Target, an NADPH-dependent oxidoreductase from Nocardioides daphniae: MKIGYLVGSLSSISINRATFEAVRKNAPEGVEITEISIADLPLYSQDHDHDFPEVARQLKSAIEAADAVVVATPTFNDSFSGVAKNAIDWASRPWGQHSFNGKPVAVAGSSIAPHGGTPGTTAMAAVLAFGEAKVLETPST

Starting design, a 73-residue minibinder: SEEEKKKRKKKILTNMDKQLYQIIRILKRLIRFLRKKEGEEEDEDSDEEIDEMTDKIIDSFKDERKKILEELQ

Here is the predicted structure of the unmutated complex.
């Protein structure tokens, strides 16, 4: 089975990246965990709905090919990261071709700040549910 | 002050551990969901494999915990 793992931060030192690497290295037999990269995505614009950048096409293909996707995001400004939203915006286009439609997804948060990561995960779960992803319940801490 | 820095580092470390365990629980749930969807029945051998994943992930994360703590100095 293939699990896509979207790391929702670009910082070279981030808990989300460290978590992804630990998880990827230690996947059980028969489970492949691979990064769905968002690092090279331009900012989404509707001007490109009929002229998709190759990196955005690759993003959509990676999501669609996965059996499930983990979306990991920090909490910024009581919400998820802007870079994670940008990836969702690309994945949702062209209209009617949302790559997360029907996709099993789980949302994970990571924040080293004292107030935790719950606002970001709650907001991201709502965004993915709007796109008709099959969002699994996030465990409480 | 040094006491305030030590308290912040302890809180950060606690938050890192909580979030690591959260992602591990999410992954276990997701793997079980996908195996069930493929018609696999849960048994003790597959549960042991998934539980062993927890220990391995924690061990792999230890070095990254060290790096993060060093950068907060």
């Amino acid at each position: 089975m293939k699990i896509g793992y979207l790391v929702g931060s670009l910082s070279s030192i981030s808990i989300n990246r460290a978590t992804f690497e630990a998880v990827r290295k230690n996947a059980p037999e028969g489970v492949e965990i691979t990064e769905i990269s968002i690092a090279d995505l331009p900012l989404y614009s509707q001007d490109h709905d009929h002229d998709f950048p190759e990196v955005a096409r690759q993003l959509k293909s990676a999501i669609e090919a996965a059996d499930a996707v983990v979306v990991a995001t920090p909490t910024f400004n009581d919400s998820f990261s802007g870079v994670a939203k940008n990836a969702i915006d690309w994945a949702s286009r062209p209209w009617g071709q949302h790559s997360f439609n029907g996709k099993p997804v789980a949302v994970a948060g990571s924040s080293i700040a004292p107030h935790g990561g719950t606002p970001g995960t709650t907001a991201m779960a709502a965004v993915l549910a709007f796109g008709e992803a099959k969002v699994l319940e996030t465990p409480s801490t | 002050s040094e006491e305030e820095k030590k308290k912040r580092k302890k809180k950060i470390l606690t938050n890192m551990d909580k979030q690591l365990y959260q992602i591990i629980r999410i992954l276990k749930r997701l793997i079980r969901f996908l195996r069930k969807k493929e018609g696999e029945e849960e048994d003790e051998d597959s549960d042991e494999e998934i539980d062993e994943m927890t220990d391995k992930i924690i061990d792999s994360f230890k070095d990254e915990r060290k790096k993060i703590l060093e950068e907060l100095q």

The site combines a target helix (Ile15 to Val23), largely nonpolar strands (including Ile3, Ala68 and Ala108) and the surrounding loops. The binder's first helix runs from target Ile112 across the strands to Met1, while its second follows the target helix from Pro28 back to Ile13. All structures and binding outcomes here are computed, and none is measured.

## Variant 1: L34M + E71H

L34M + E71H leaves predicted binding about the same, so the starting design remains the current lead. In the first helix, Met34 trades target Ile3 for Pro104 while keeping Met1, Asp67 and Ala68. In the second, His71 touches target Ile13 as glutamate did.

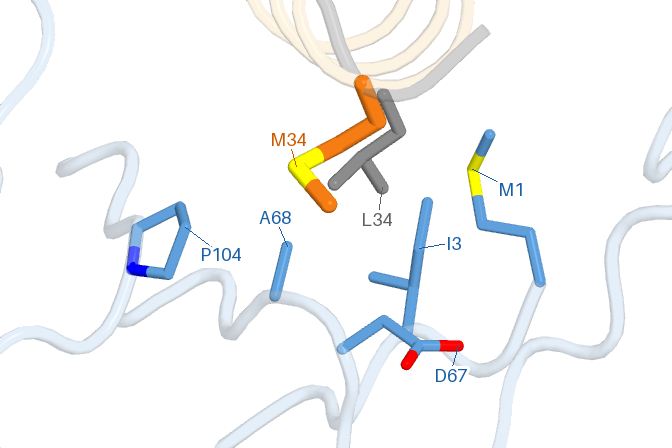
L34M near target Met1, Ile3, Asp67, Ala68 and Pro104, with the old side chain gray, the new one orange and the target blue. Throughout, dashed lines are the polar contacts of just the one model drawn; the discussion ignores those that don't recur across predictions.

## Variant 2: I57Y + S60V

I57Y + S60V ranks worse. Both positions face the target helix. Tyr57 keeps target Val23 but loses Ala22 and Asn26, and Val60 lacks the hydroxyl that hydrogen-bonded to Asn26. Binder Lys56 also loses its backbone bond to that asparagine, so poorer polar pairing may contribute.

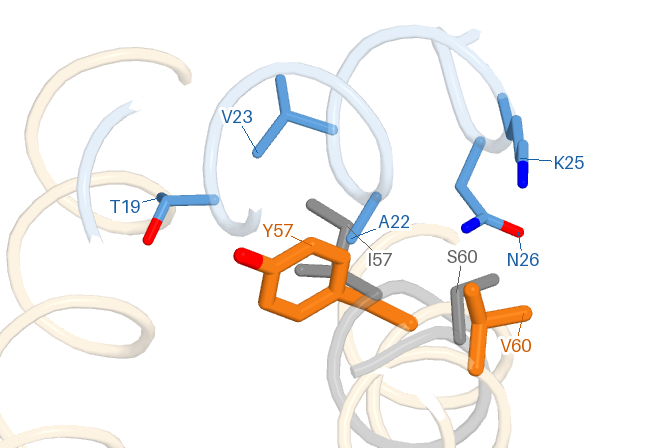
I57Y + S60V beside target Ala22, Val23 and Asn26.

## Variant 3: L20K + I57E

With L20K + I57E, computed binding goes down sharply. Lys20 meets target Thr19, which leucine only grazed, but Glu57 gives up Ala22 and Val23 and retains just Asn26. Placing charges beside this largely nonpolar helix face is probably costly.

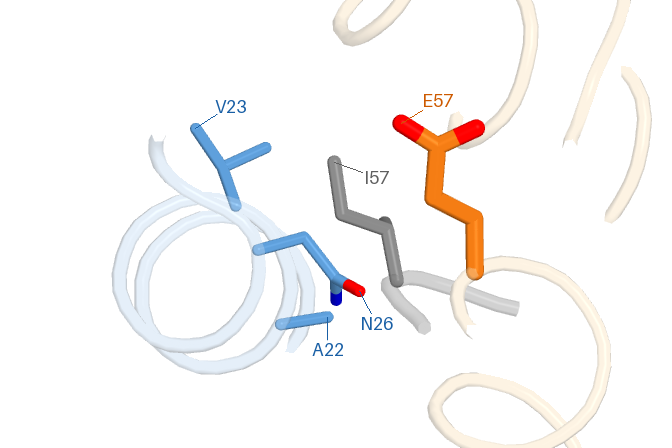
I57E near target Ala22, Val23 and Asn26.

## Variant 4: L20M + K37I

L20M + K37I ranks about level with the current lead. The original first-helix residues only brush target Thr19 and Pro104, and neither replacement makes a lasting contact. Nonpolar side chains seem to add little where they do not reach the target.

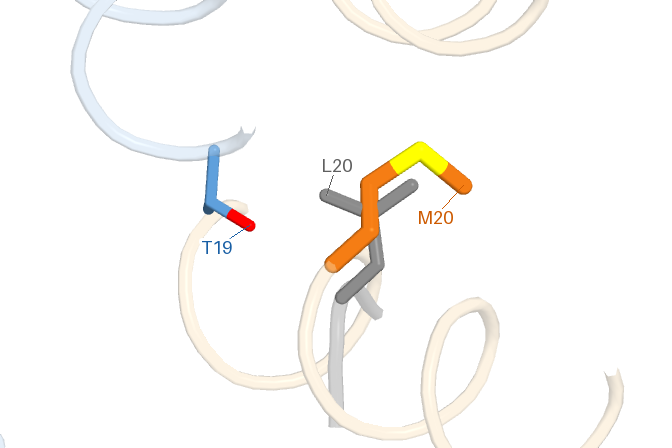
L20M beside target Thr19.

## Variant 5: E49D + E71D

The modelled interaction is essentially unchanged by E49D + E71D, which shortens two acidic side chains on the second helix. Asp49 stays against target Pro28 but loses the hydrogen bond to the Glu29 backbone, and Asp71 scarcely reaches target Ile13. Both lost contacts appear dispensable here.

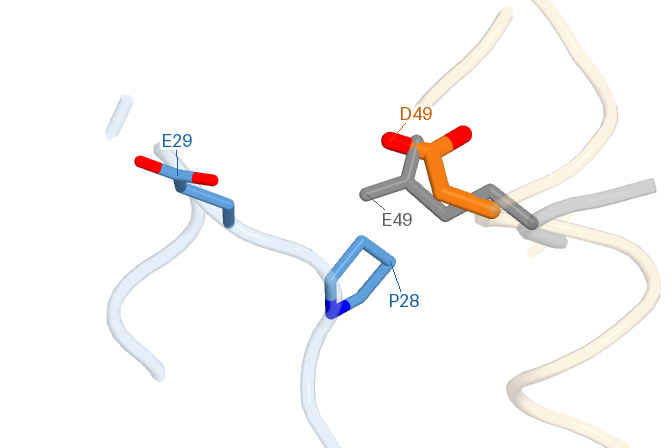
E49D near target Pro28 and Glu29.

## Variant 6: K11L + L34F + I57M

K11L + L34F + I57M is predicted to strengthen binding and becomes the current lead. Lys11 had no stable contact, whereas Leu11 lies against the target loop of Ile112, Ala113 and Pro114. Phe34 keeps target Met1, Asp67 and Ala68 but not Ile3, and Met57 keeps Val23 and Asn26 but not Ala22. The new hydrophobic patch is a plausible source of the gain, though no change is tested alone.

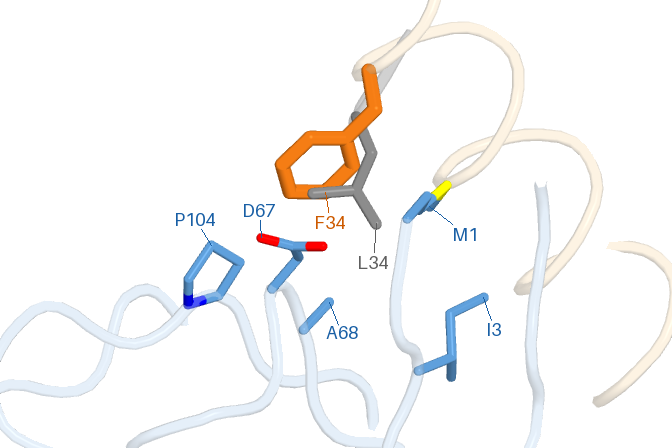
L34F among target Met1, Ile3, Asp67, Ala68 and Pro104.

## Variant 7: N15M + R29W

N15M + R29W is predicted to weaken binding. In the first helix, Asn15 and Arg29 hydrogen-bonded to the target backbone at Ser111 and Glu137, respectively. Met15 instead touches target Ile15 and Ile112, and Trp29 touches Leu136. Nonpolar packing apparently does not make up for those bonds to the loops.

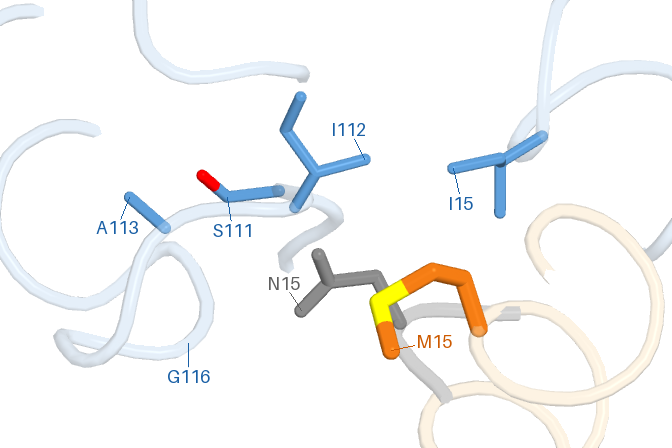
N15M near target Ile15, Ser111 and Ile112.

## Variant 8: Y21Q + E64F

Computed binding goes down with Y21Q + E64F. Binder position 21 makes no lasting target contact in either form. Glu64 lay along target Ala18, Glu21 and Ala22, while Phe64 reaches only Ala18, suggesting that a rigid ring follows this partly polar helix surface less well.

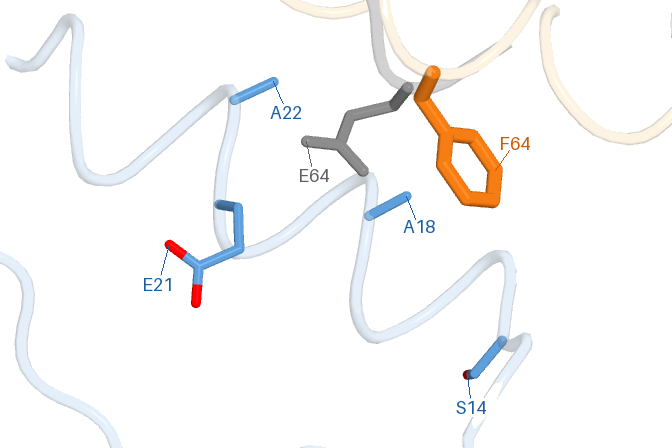
E64F beside target Ala18, Glu21 and Ala22.

## Variant 9: I31T + E49P

I31T + E49P ranks worse. The smaller, polar Thr31 loses isoleucine's packing against target Pro28 and Val31. Pro49 hardly reaches Pro28 and has no bond to the target Glu29 backbone. Since aspartate lost that bond without penalty, reduced packing or proline's effect on the second helix is the likelier cause.

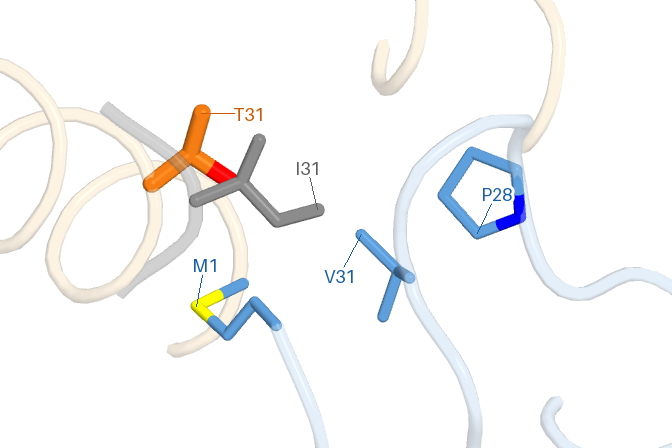
I31T near target Met1, Pro28 and Val31.

## Variant 10: Q19Y + Q22L + I23G

The modelled interaction gets much weaker with Q19Y + Q22L + I23G, and the binder shifts position. In the middle of the first helix, Gln19 hydrogen-bonded to target Asn16, Thr19 and Gly109, and Gln22 to the Gly109 and Pro139 backbones. Their replacements pack nearby without those bonds. Gly23 abandons isoleucine's packing against target Tyr5, Thr19, Val23 and Ala108, and may also loosen the helix.

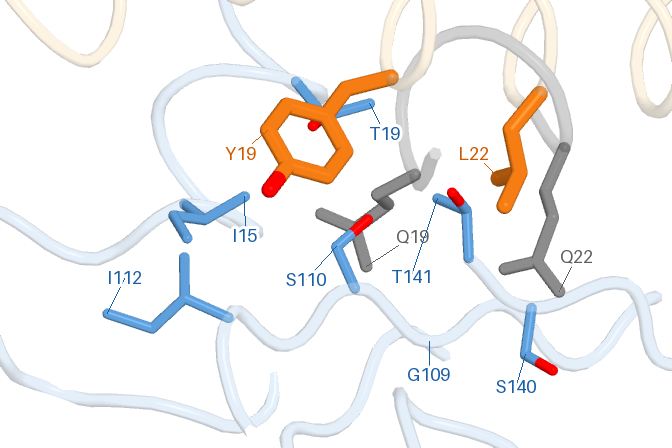
Q19Y + Q22L near target Ile15, Thr19, Gly109, Ser110 and Thr141.

## Variant 11: R29K + I31W

R29K + I31W ranks far worse. Lys29 keeps its charge but loses the hydrogen bond to the target Glu137 backbone. Trp31 still touches target Pro28 and Val31, yet binder Leu27 and Leu30 both lose target Ile3. The large ring may be holding the first helix off the strands.

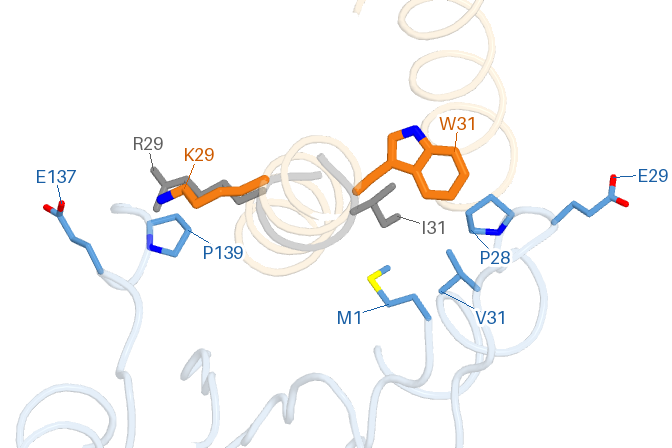
R29K + I31W near target Pro28, Val31 and Glu137.

## Variant 12: L30M + F33M

Computed binding goes up with L30M + F33M, making it the current lead. Met30 keeps leucine's contacts with target Ile3, Ala68 and Leu136 and adds Val70, Val105 and Ala106. Met33 reaches target Leu136, where phenylalanine no longer had a stable contact. Flexible, unbranched side chains seem to fit this nonpolar strand surface well.

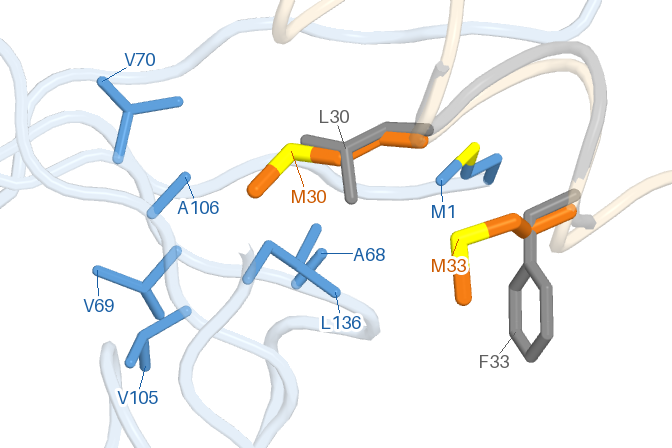
L30M + F33M against target Ala68, Val70, Val105, Ala106 and Leu136.

## Variant 13: I26P + E71R

I26P + E71R is predicted to weaken binding greatly. Pro26 keeps target Ala106 but loses Ala108 and Pro139, and proline probably distorts the first helix at this central position. Arg71 gains a hydrogen bond to the target Ser12 backbone, but any benefit is outweighed.

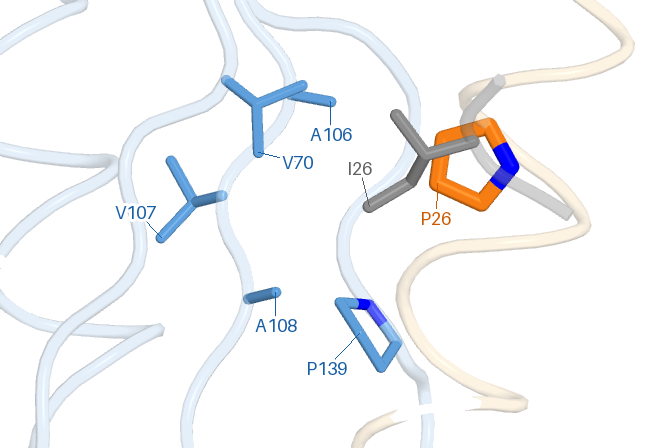
I26P near target Ala106, Ala108 and Pro139.

## Variant 14: N15L + Q22Y

The modelled interaction gets weaker with N15L + Q22Y. Like methionine earlier, Leu15 exchanges the bond to target Ser111 for packing on Ile15 and Ile112. Tyr22 bonds to the target Val107 backbone but gives up glutamine's bonds to Gly109 and Pro139. These loop backbones appear better served by the amides.

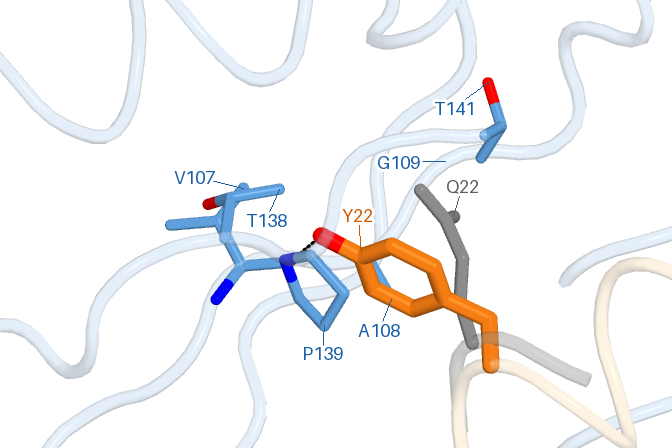
Q22Y near target Val107, Ala108, Gly109, Thr138 and Pro139.

## Variant 15: Q19E + F61N

Q19E + F61N ranks better and is carried forward as the current lead. Glu19 keeps a hydrogen bond to target Asn16 and gains one to the Ser110 backbone, although glutamine's other bonds disappear. On the second helix, Asn61 largely withdraws from target Ala22. A carboxylate may suit the loop's backbone NH groups, but the contacts alone do not explain the gain.

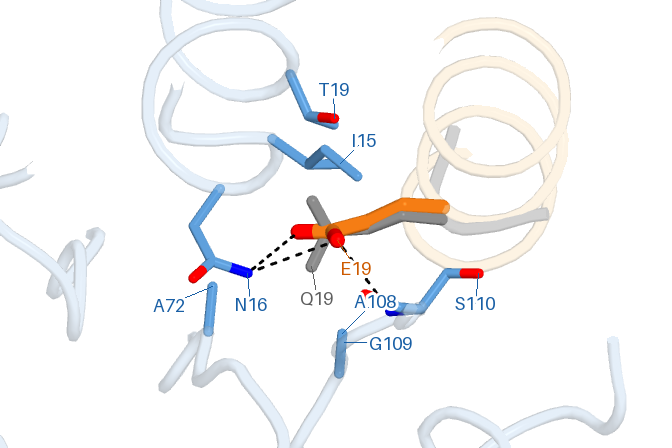
Q19E near target Asn16, Thr19, Gly109 and Ser110.

## Variant 16: R29Q + R35Y

With R29Q + R35Y, computed binding goes down steeply. Arg29 lay against target Leu136, which Gln29 only skims, and Tyr35 loses arginine's hydrogen bond to the target Glu29 backbone. Removing positive charge near target Glu29 and Glu137 may add to the loss.

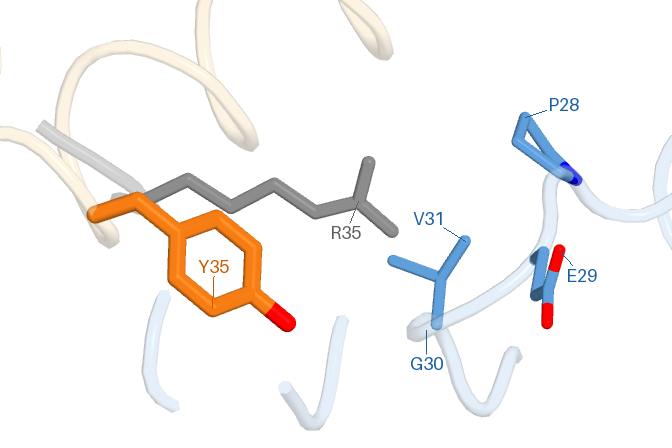
R35Y near target Glu29 and Gly30.

## Variant 17: I68M + E71K

The modelled interaction gets stronger with I68M + E71K, which becomes the current lead. Near the end of the second helix, Met68 keeps target Ile13 and releases Ala18. Lys71 lies against Ile13 and hydrogen-bonds to the target Ser12 backbone, both of which glutamate only grazed. Arginine made the same contacts, so its variant's decline more likely arose from the proline.

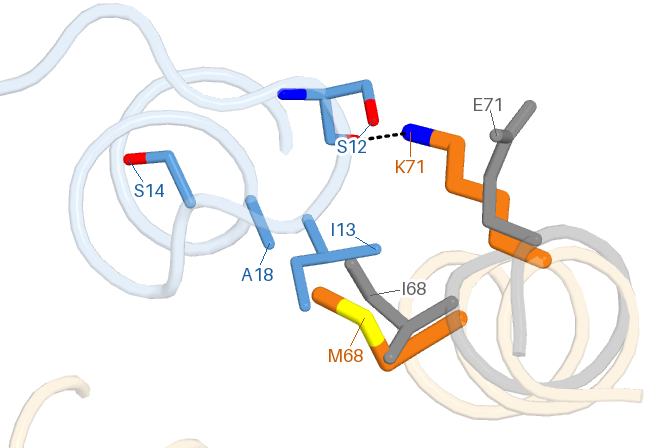
I68M + E71K near target Ser12, Ile13 and Ala18.

## Variant 18: R25E + M68L + L72E

R25E + M68L + L72E ranks worse. Glu25 stays against target Pro139 but loses arginine's hydrogen bond to the Ser140 backbone. Leu68 and Glu72 both still touch target Ile13, though a carboxylate is probably a poorer partner for it. Binder Glu19 also loses a bond to target Ser110.

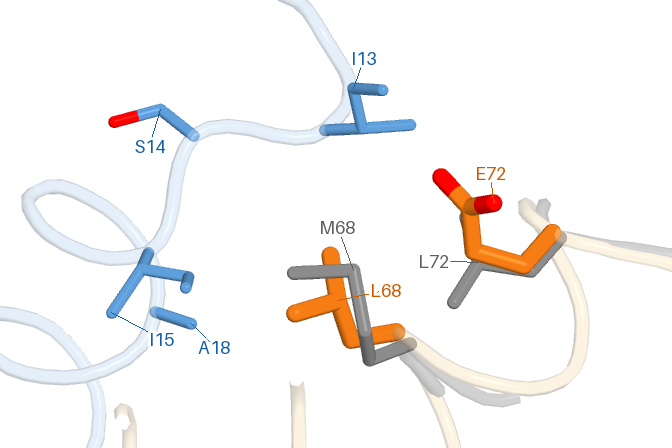
M68L + L72E around target Ile13.

## Variant 19: R25Y + M57E

R25Y + M57E is predicted to weaken binding substantially. Tyr25 also keeps target Pro139 while losing the bond to Ser140. Glu57 loses target Asn26 and sets a charge against Val23. Both variants carrying Glu57 fall steeply, suggesting that this position favors an uncharged side chain.

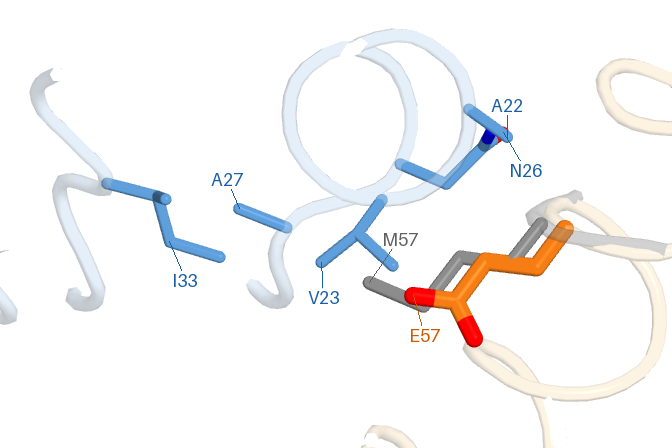
M57E near target Val23 and Asn26.

## What the predictions favor

The best design is variant 17, which ranks far better than the start and has a confidently predicted interface. It carries K11L + Q19E + L30M + F33M + L34F + I57M + F61N + I68M + E71K.

Final sequence: SEEEKKKRKKLILTNMDKELYQIIRILKRMIRMFRKKEGEEEDEDSDEEIDEMTDKMIDSNKDERKKMLEKLQ

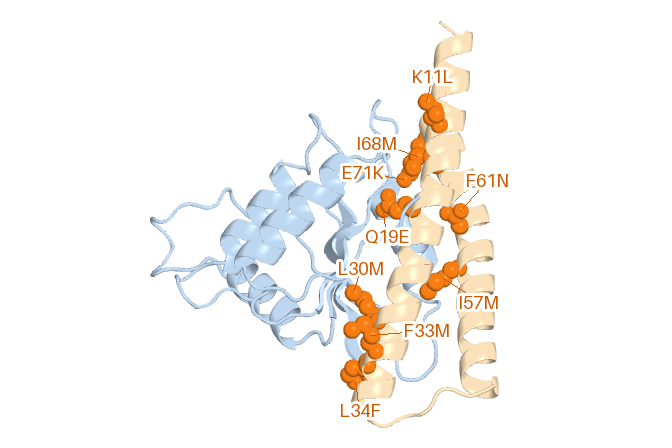
The final complex, with the target pale blue, the binder pale orange and side chains that differ from the start as orange spheres.

Because changes were tested in groups, preferences at single positions are inferences. The predictions favor a nonpolar first-helix face over the target strands, with binder Ile23, Ile26, Leu27 and Met30 at its center and Ile31, Met33 and Phe34 at its edge. Binder Leu11 covers target Ile112, Met57 covers Val23, and Met68 and Leu72 cover Ile13.

The target loops favor hydrogen-bonding partners: binder Asn15 and Glu19 at Ser110, Gln22 at Gly109 and Pro139, Arg25 at Ser140, Arg35 at Glu29, Ser60 at Asn26 and Lys71 at Ser12. Arginine is also preferred at binder position 29, beside target Leu136.

The predictions disfavor replacing these polar partners with nonpolar or aromatic side chains, putting proline or glycine in the middle of the first helix, placing threonine or tryptophan at binder position 31, and setting glutamate at position 57 against the target helix.